A binder to the AsnC/Lrp ligand binding domain-containing transcription regulator of Thermoproteaceae faces a mixed chemical problem. At the site considered here, helix and strand lie side by side, and hydrophobic side chains sit among acidic and basic ones. Covering the nonpolar surface means displacing water near charges and backbone groups, which then need suitable partners.

The target sequence is: MFEIFILVQTKVGKAFQVTEQIRSIPGIKSTYTVTGPYDIIASMEIENIESLEDIIKRIHAIDGVERTLTAMVIKKY

The starting binder is a nanobody (VHH) of 115 residues: QLQLVESGGGLVQAGGSMRLSCAASRNIDNFWTGWHRQAPGKQRELVAKMLLDRTIYADSVKGRFTISRDNTKNTVYLQMNSLKVEDTAVYYCAAFDLNTGETYWGQGTQVTVSS

Predicted complex (target, then binder):
Amino acid sequence: MFEIFILVQTKVGKAFQVTEQIRSIPGIKSTYTVTGPYDIIASMEIENIESLEDIIKRIHAIDGVERTLTAMVIKKY
Amino acid sequence: QLQLVESGGGLVQAGGSMRLSCAASRNIDNFWTGWHRQAPGKQRELVAKMLLDRTIYADSVKGRFTISRDNTKNTVYLQMNSLKVEDTAVYYCAAFDLNTGETYWGQGTQVTVSS
């Protein structure tokens, strides 16, 4: 089981639409709109790390996505 | 924009060993990095890839090949042991950017295993 956060920056006015499309991606656990330099944080848990590549490609295919940052959890304390 | 340059290919006898290197033009910490190969008349296939401490190998190379990397040199390695004639192919370094969803490929290096 891998825990991953993806931070997404969207074009102006696109955050709501992008959020709805991200929520539909298999493996997404939670999706948050946030303040700061990114607009969305998506949380996911995946059993097969190979699926991460497809998830990232799907997010970048969404109209309105400008930048993402992927953070993989190495250790919880 | 990431550039990948493979080296270390060549001719080797069956049962022998060879180490491939892939030098990246910048830091690869946020990349799935690995090796694919394409034999004549065949489709390109995954050989091995890694992200952090996780590695994935094709069944045909498990126990014979080892992927590793040196992040201080931005370099990915493929150690190939117990080589078989069936391992003959052009080997490509690949890197998948976790932030952009783009895949970068090297130009390939020929590995020829003779009996």

None of these binders has been made or assayed, so every structure and binding effect is computed. Numbering is sequential along each chain and follows no antibody scheme. Each mutant is compared with the baseline, the best design up to that point.

## Mutant 1: I56R

Binder I56, in CDR2, rests against target E50. Carrying I56R, the binder is predicted to bind about as well as the baseline. The arginine keeps the contact and adds a salt bridge to E50, whose benefit may be offset by the cost of desolvating both charges. The swap is not kept.

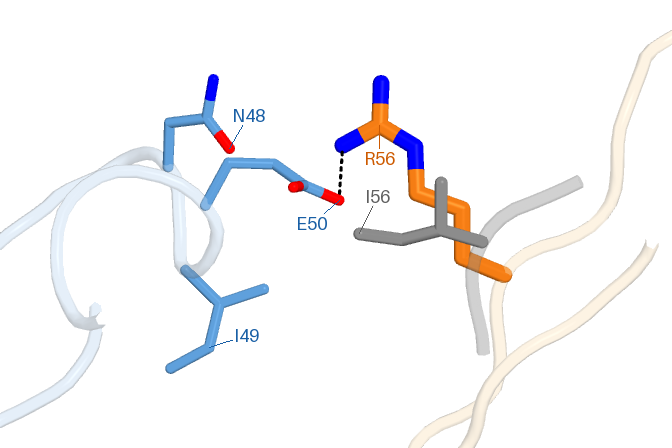
I56R beside target N48, I49 and E50, with the old side chain gray, the new one orange and target residues blue. These views use one predicted model apiece and draw its polar contacts as dashes; the text goes by what most predictions agree on, which may be fewer bonds.

## Mutant 2: G101K

Binder G101, in CDR3, only grazes target I56, K57 and H60. Introduced into the binder, G101K gives a lower predicted affinity. No reliable pose emerges, but a long cationic side chain plausibly crowds this helix and repels target K57.

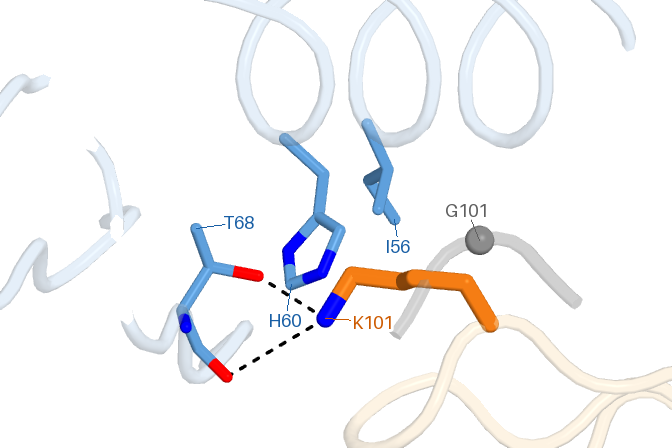
G101K with target I56, H60 and T68.

## Mutant 3: F96L

Binder F96, in CDR3, lies across E53, I56 and K57 of the target helix. Under F96L, modelled binding is worse. The mutant cannot be placed with confidence, though leucine may simply cover less of the helix than a broad aromatic ring does.

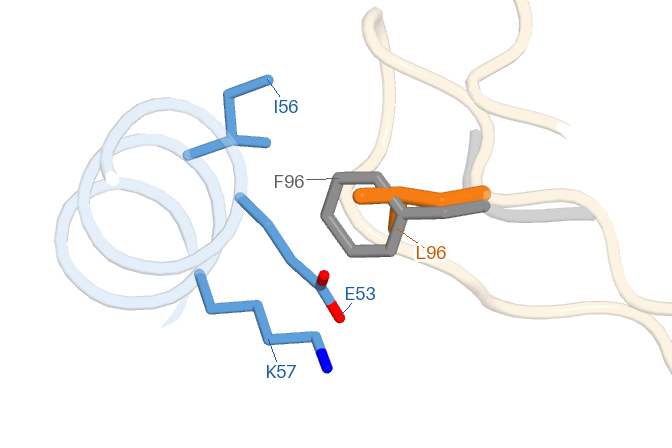
F96L with target E53, I56 and K57.

## Mutant 4: D97L

Binder D97, in CDR3, makes only marginal contact with target I56. In this binder, D97L is a predicted setback for binding. The pose is uncertain, and the contacts do not explain the loss. The aspartate might help to shape its own loop.

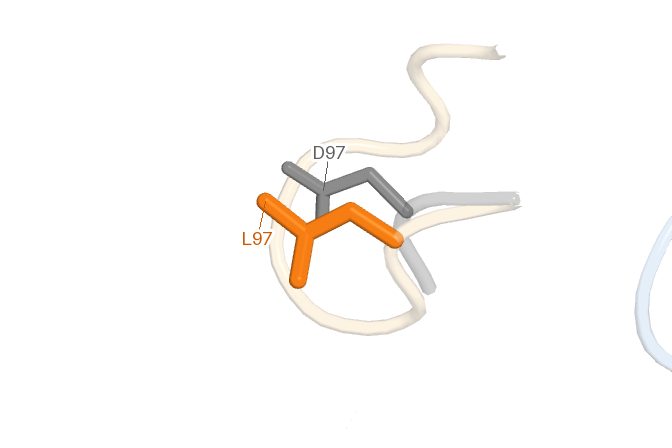
D97L, with no target residue near enough to be drawn.

## Mutant 5: L51D, R54K and T100P

In the binder's CDR2, L51 contacts target M72 and R54 contacts target F2, while T100 in CDR3 brushes target H60. Together, L51D, R54K and T100P reduce computed affinity and leave no dependable pose. Burying a carboxylate or constraining the loop with proline could be costly, but neither effect is isolated.

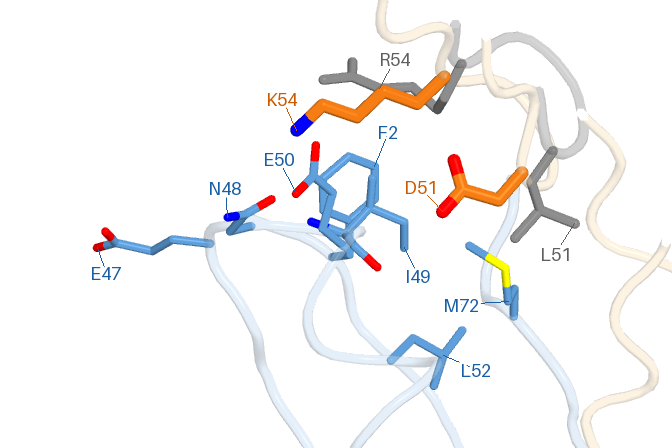
L51D and R54K, laid onto the earlier design's pose, near target F2, I49 and M72.

## Mutant 6: R54K

Here the only swap is at binder R54, which leans on target F2. In the model, R54K appears to have little effect on binding. Lysine keeps the contact, presumably because it offers a similar aliphatic stem. This points to the other swaps as the likelier liabilities in mutant 5. The starting design remains the baseline.

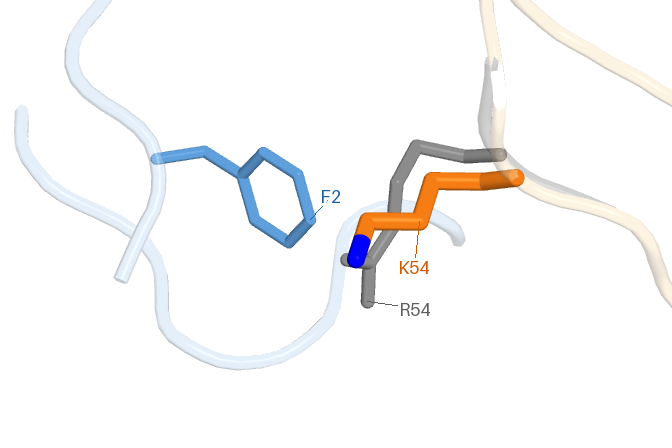
R54K with target F2.

## Mutant 7: G101A

This swap adds a methyl group to binder G101, which scarcely reaches target I56, K57 and H60. Carrying G101A, the nanobody is predicted to be a stronger binder than the baseline. Alanine settles against K57 and H60, suggesting a gap that admits a methyl group but not a lysine. It may also stiffen the loop. G101A is carried forward.

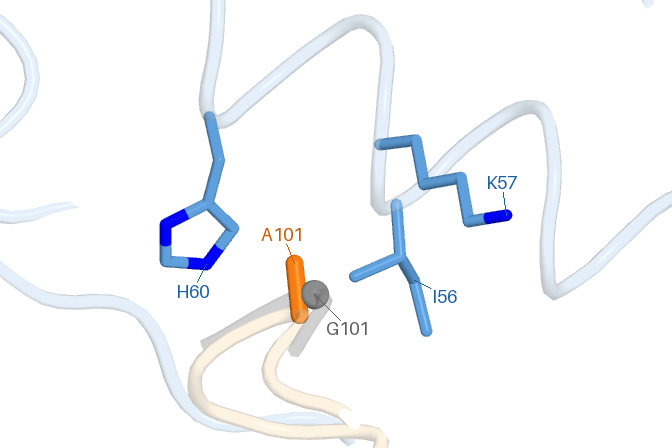
G101A with target I56, K57 and H60.

## Mutant 8: N99Q

Binder N99, in CDR3, makes backbone hydrogen bonds to target H60 and T68, touches L69 and hydrogen-bonds to the backbone of T70. N99Q gives a severely compromised predicted affinity, with no trustworthy pose. Since the amide is retained, the likely difficulty is the extra methylene, which would push it out of register with the target strand.

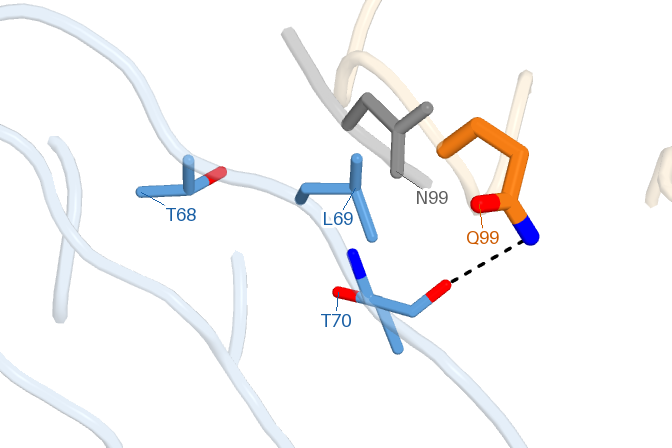
N99Q with target T68, L69 and T70.

## Mutant 9: K49V, L51N and R54K

In CDR2, binder K49 forms a salt bridge with target E53, binder L51 contacts target I49 and M72, and binder R54 contacts target F2 and I49. Under K49V, L51N and R54K, computed binding is far worse, and the complex cannot be modelled reliably. As R54K alone is about neutral on the earlier baseline, suspicion falls on removing the charge at 49, making 51 polar, or both.

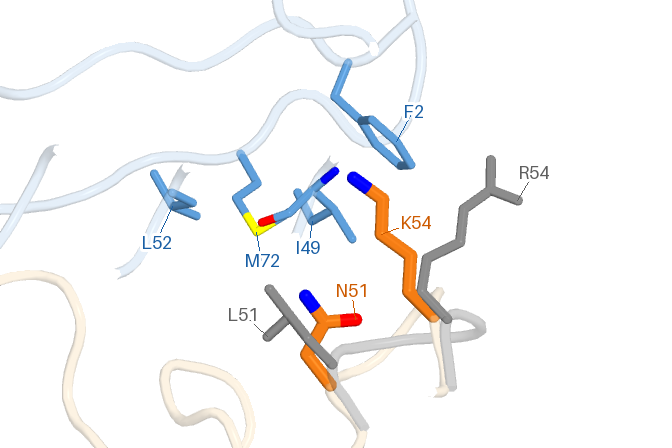
R54K and L51N, laid onto the earlier design's pose, near target F2, I49, L52 and M72.

## Mutant 10: N99D

Binder N99, with its hydrogen bonds to target H60, T68 and T70, here becomes an acid of nearly the same shape. N99D is predicted to be a neutral change for binding. Aspartate preserves these bonds and rests against target T68 and L69, which suggests that length matters more here than charge. The baseline keeps asparagine.

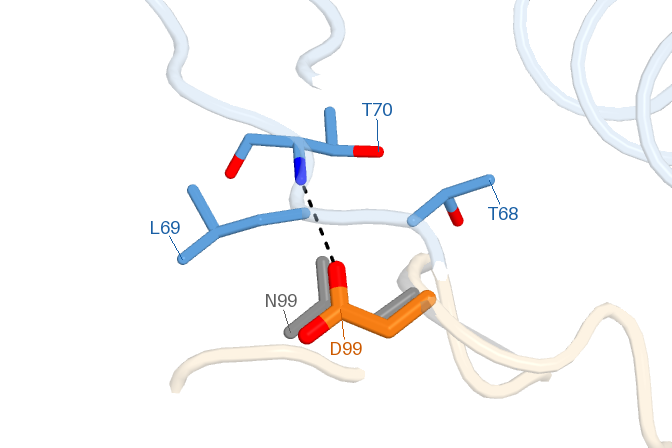
N99D with target T68, L69 and T70.

## Mutant 11: W32Q, F96G and A101R

Binder W32, in CDR1, touches target I49, while binder F96 and A101 together cover target E53, I56, K57 and H60. The W32Q, F96G and A101R substitutions sharply reduce predicted affinity and yield no credible pose. Their effects cannot be separated, although losing the ring at 96 and placing a long cation at 101 echo F96L and G101K.

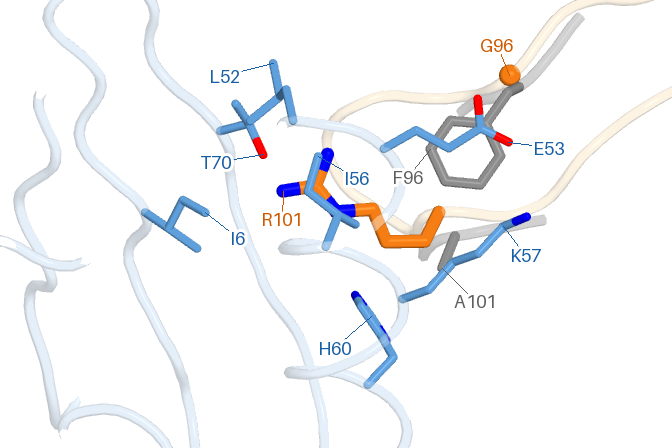
A101R and F96G, laid onto the earlier design's pose, near target E53, I56, K57 and H60.

## Mutant 12: N99E

This swap both lengthens and charges binder N99, the partner of target H60, T68, L69 and T70. In the model, N99E appears to impair binding. Glutamate retains backbone bonds to H60 and T68 and gains a salt bridge with target R67, but loses the bond to T70. Binder L98 also loses its T70 bond and its contact with target L52, and contacts shift in CDR1 and CDR2. As with glutamine, the longer side chain probably disturbs the fit along the strand.

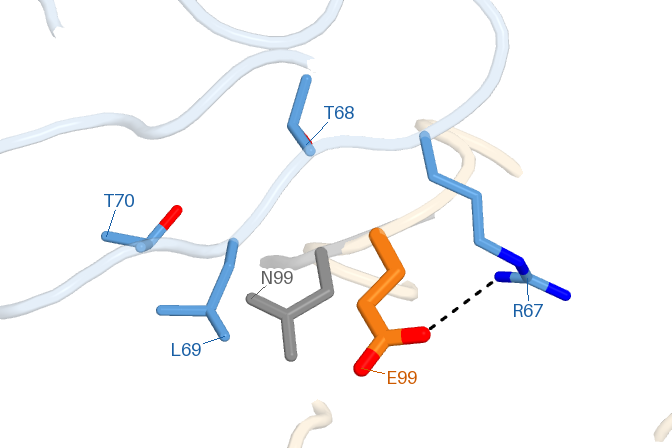
N99E with target R67, T68, L69 and T70.

## Mutant 13: W32H

The bulky indole of binder W32 contacts target I49. Carrying W32H, the nanobody is predicted to bind far more strongly than the baseline. Histidine still touches I49 and also meets target E53, forming a hydrogen bond with it, while binder I56 gains contact with target I49. The smaller ring may let the binder sit closer to the helix, with the hydrogen bond possibly contributing. W32H joins G101A in the baseline.

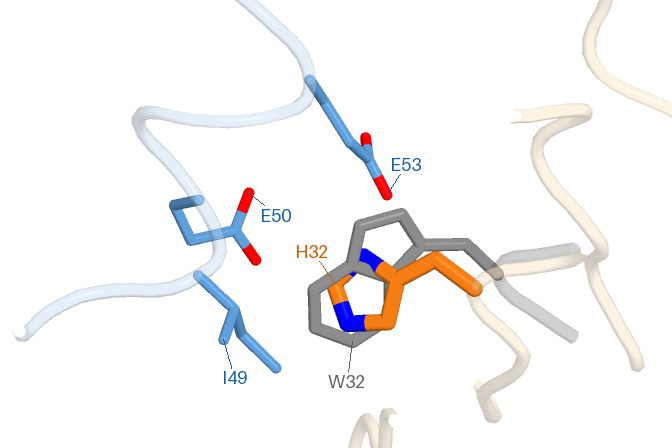
W32H with target I49, E50 and E53.

## Mutant 14: L98V

Binder L98, in CDR3, nestles among target L52, I56, T70 and M72 and makes a backbone hydrogen bond to T70. Introduced into the binder, L98V gives a weaker computed affinity. Valine keeps the bond and the contacts with target I56 and T70, but no longer reaches L52 or M72. It is probably too short to fill this space between helix and strand, and leucine stays.

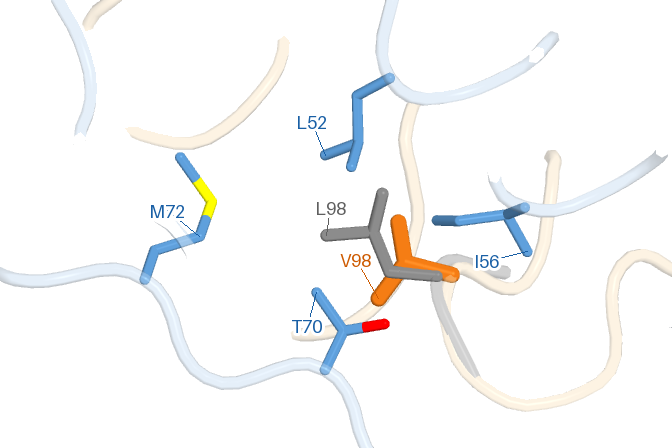
L98V with target L52, I56, T70 and M72.

## Mutant 15: H32I, R54Y and N99D

Binder H32 engages target I49 and E53, binder R54 touches target F2, and binder N99 bonds to target H60, T68 and T70. Under H32I, R54Y and N99D, predicted binding is better. I32 keeps both neighbours without the hydrogen bond, so that bond seems dispensable. Y54 contacts target F2 and I49 and bonds to the backbone of M1, while D99 keeps the asparagine's bonds and touches target L69. Broader packing may explain the gain, but no single swap can be credited. All three are carried forward.

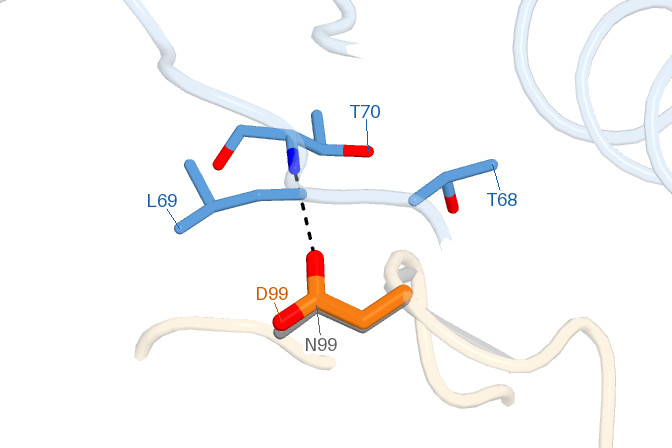
N99D beside target T68, L69 and T70.

## Mutant 16: Y54H

Binder Y54 lies against target F2 and I49 and hydrogen-bonds to the M1 backbone. In this binder, Y54H is a predicted improvement for binding. Histidine keeps both packing partners but gives up the hydrogen bond. Elsewhere, binder L52 gains target I74 and binder L98 loses target I56. The smaller ring may allow a favourable reseating, although these mixed changes do not clearly explain the gain. Y54H is kept.

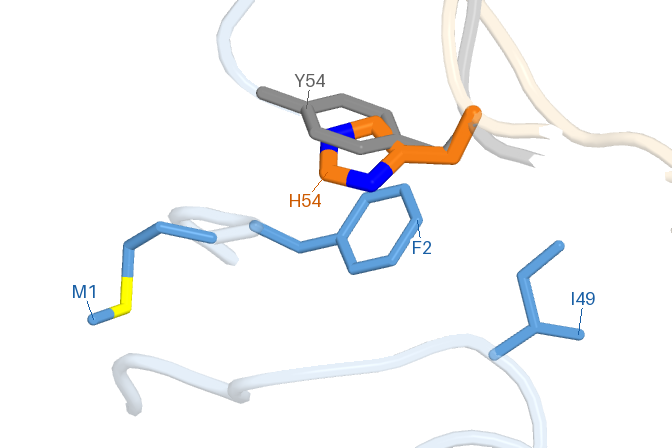
Y54H with target M1, F2 and I49.

## What the target asks of a binder

The best design in the series is mutant 16, which differs from the start by W32I, R54H, N99D and G101A. Its predicted binding is far better than that of the start, and its interface is modelled with confidence.

Its sequence is: QLQLVESGGGLVQAGGSMRLSCAASRNIDNFITGWHRQAPGKQRELVAKMLLDHTIYADSVKGRFTISRDNTKNTVYLQMNSLKVEDTAVYYCAAFDLDTAETYWGQGTQVTVSS

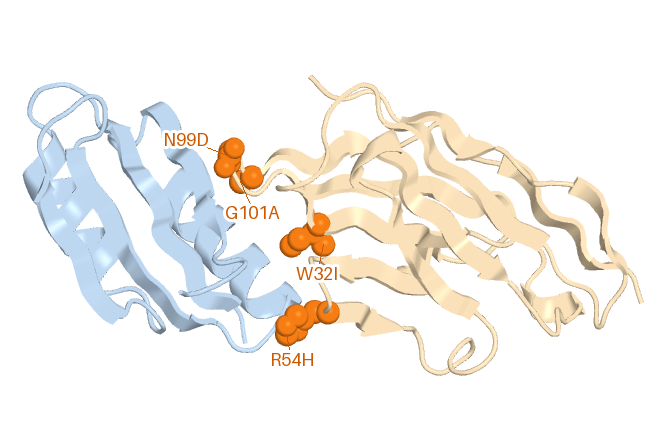
The final complex, with the target pale blue, the binder pale orange and side chains that differ from the start as orange spheres.

The predictions favour a CDR3 closely matched in size to the target's helix and strand. Binder position 96 suits an aromatic ring over target E53, I56 and K57, and position 101 suits an alanine against the same helix. Position 98 calls for leucine's reach to target L52 and M72. Position 99 suits a short polar residue, aspartate or asparagine, that can bond to the target's T70 backbone, as binder N30 also does in the final model.

In the other loops, the favoured designs place a medium-sized residue, histidine or isoleucine, at binder position 32 against target I49 and E53, and a compact ring at 54 against target F2 and I49. They retain binder K49, paired with target E50 and E53, and binder L51 and L52 on the hydrophobic surface around target F2 and M72, although none of these three is varied alone.

The predictions argue against long cations at binder position 101, longer side chains at 99, smaller ones at 96 or 98, and leucine in place of D97. Added salt bridges at 56 and 99 bring no computed gain, which suggests that this site rewards close fit more than additional charge pairs.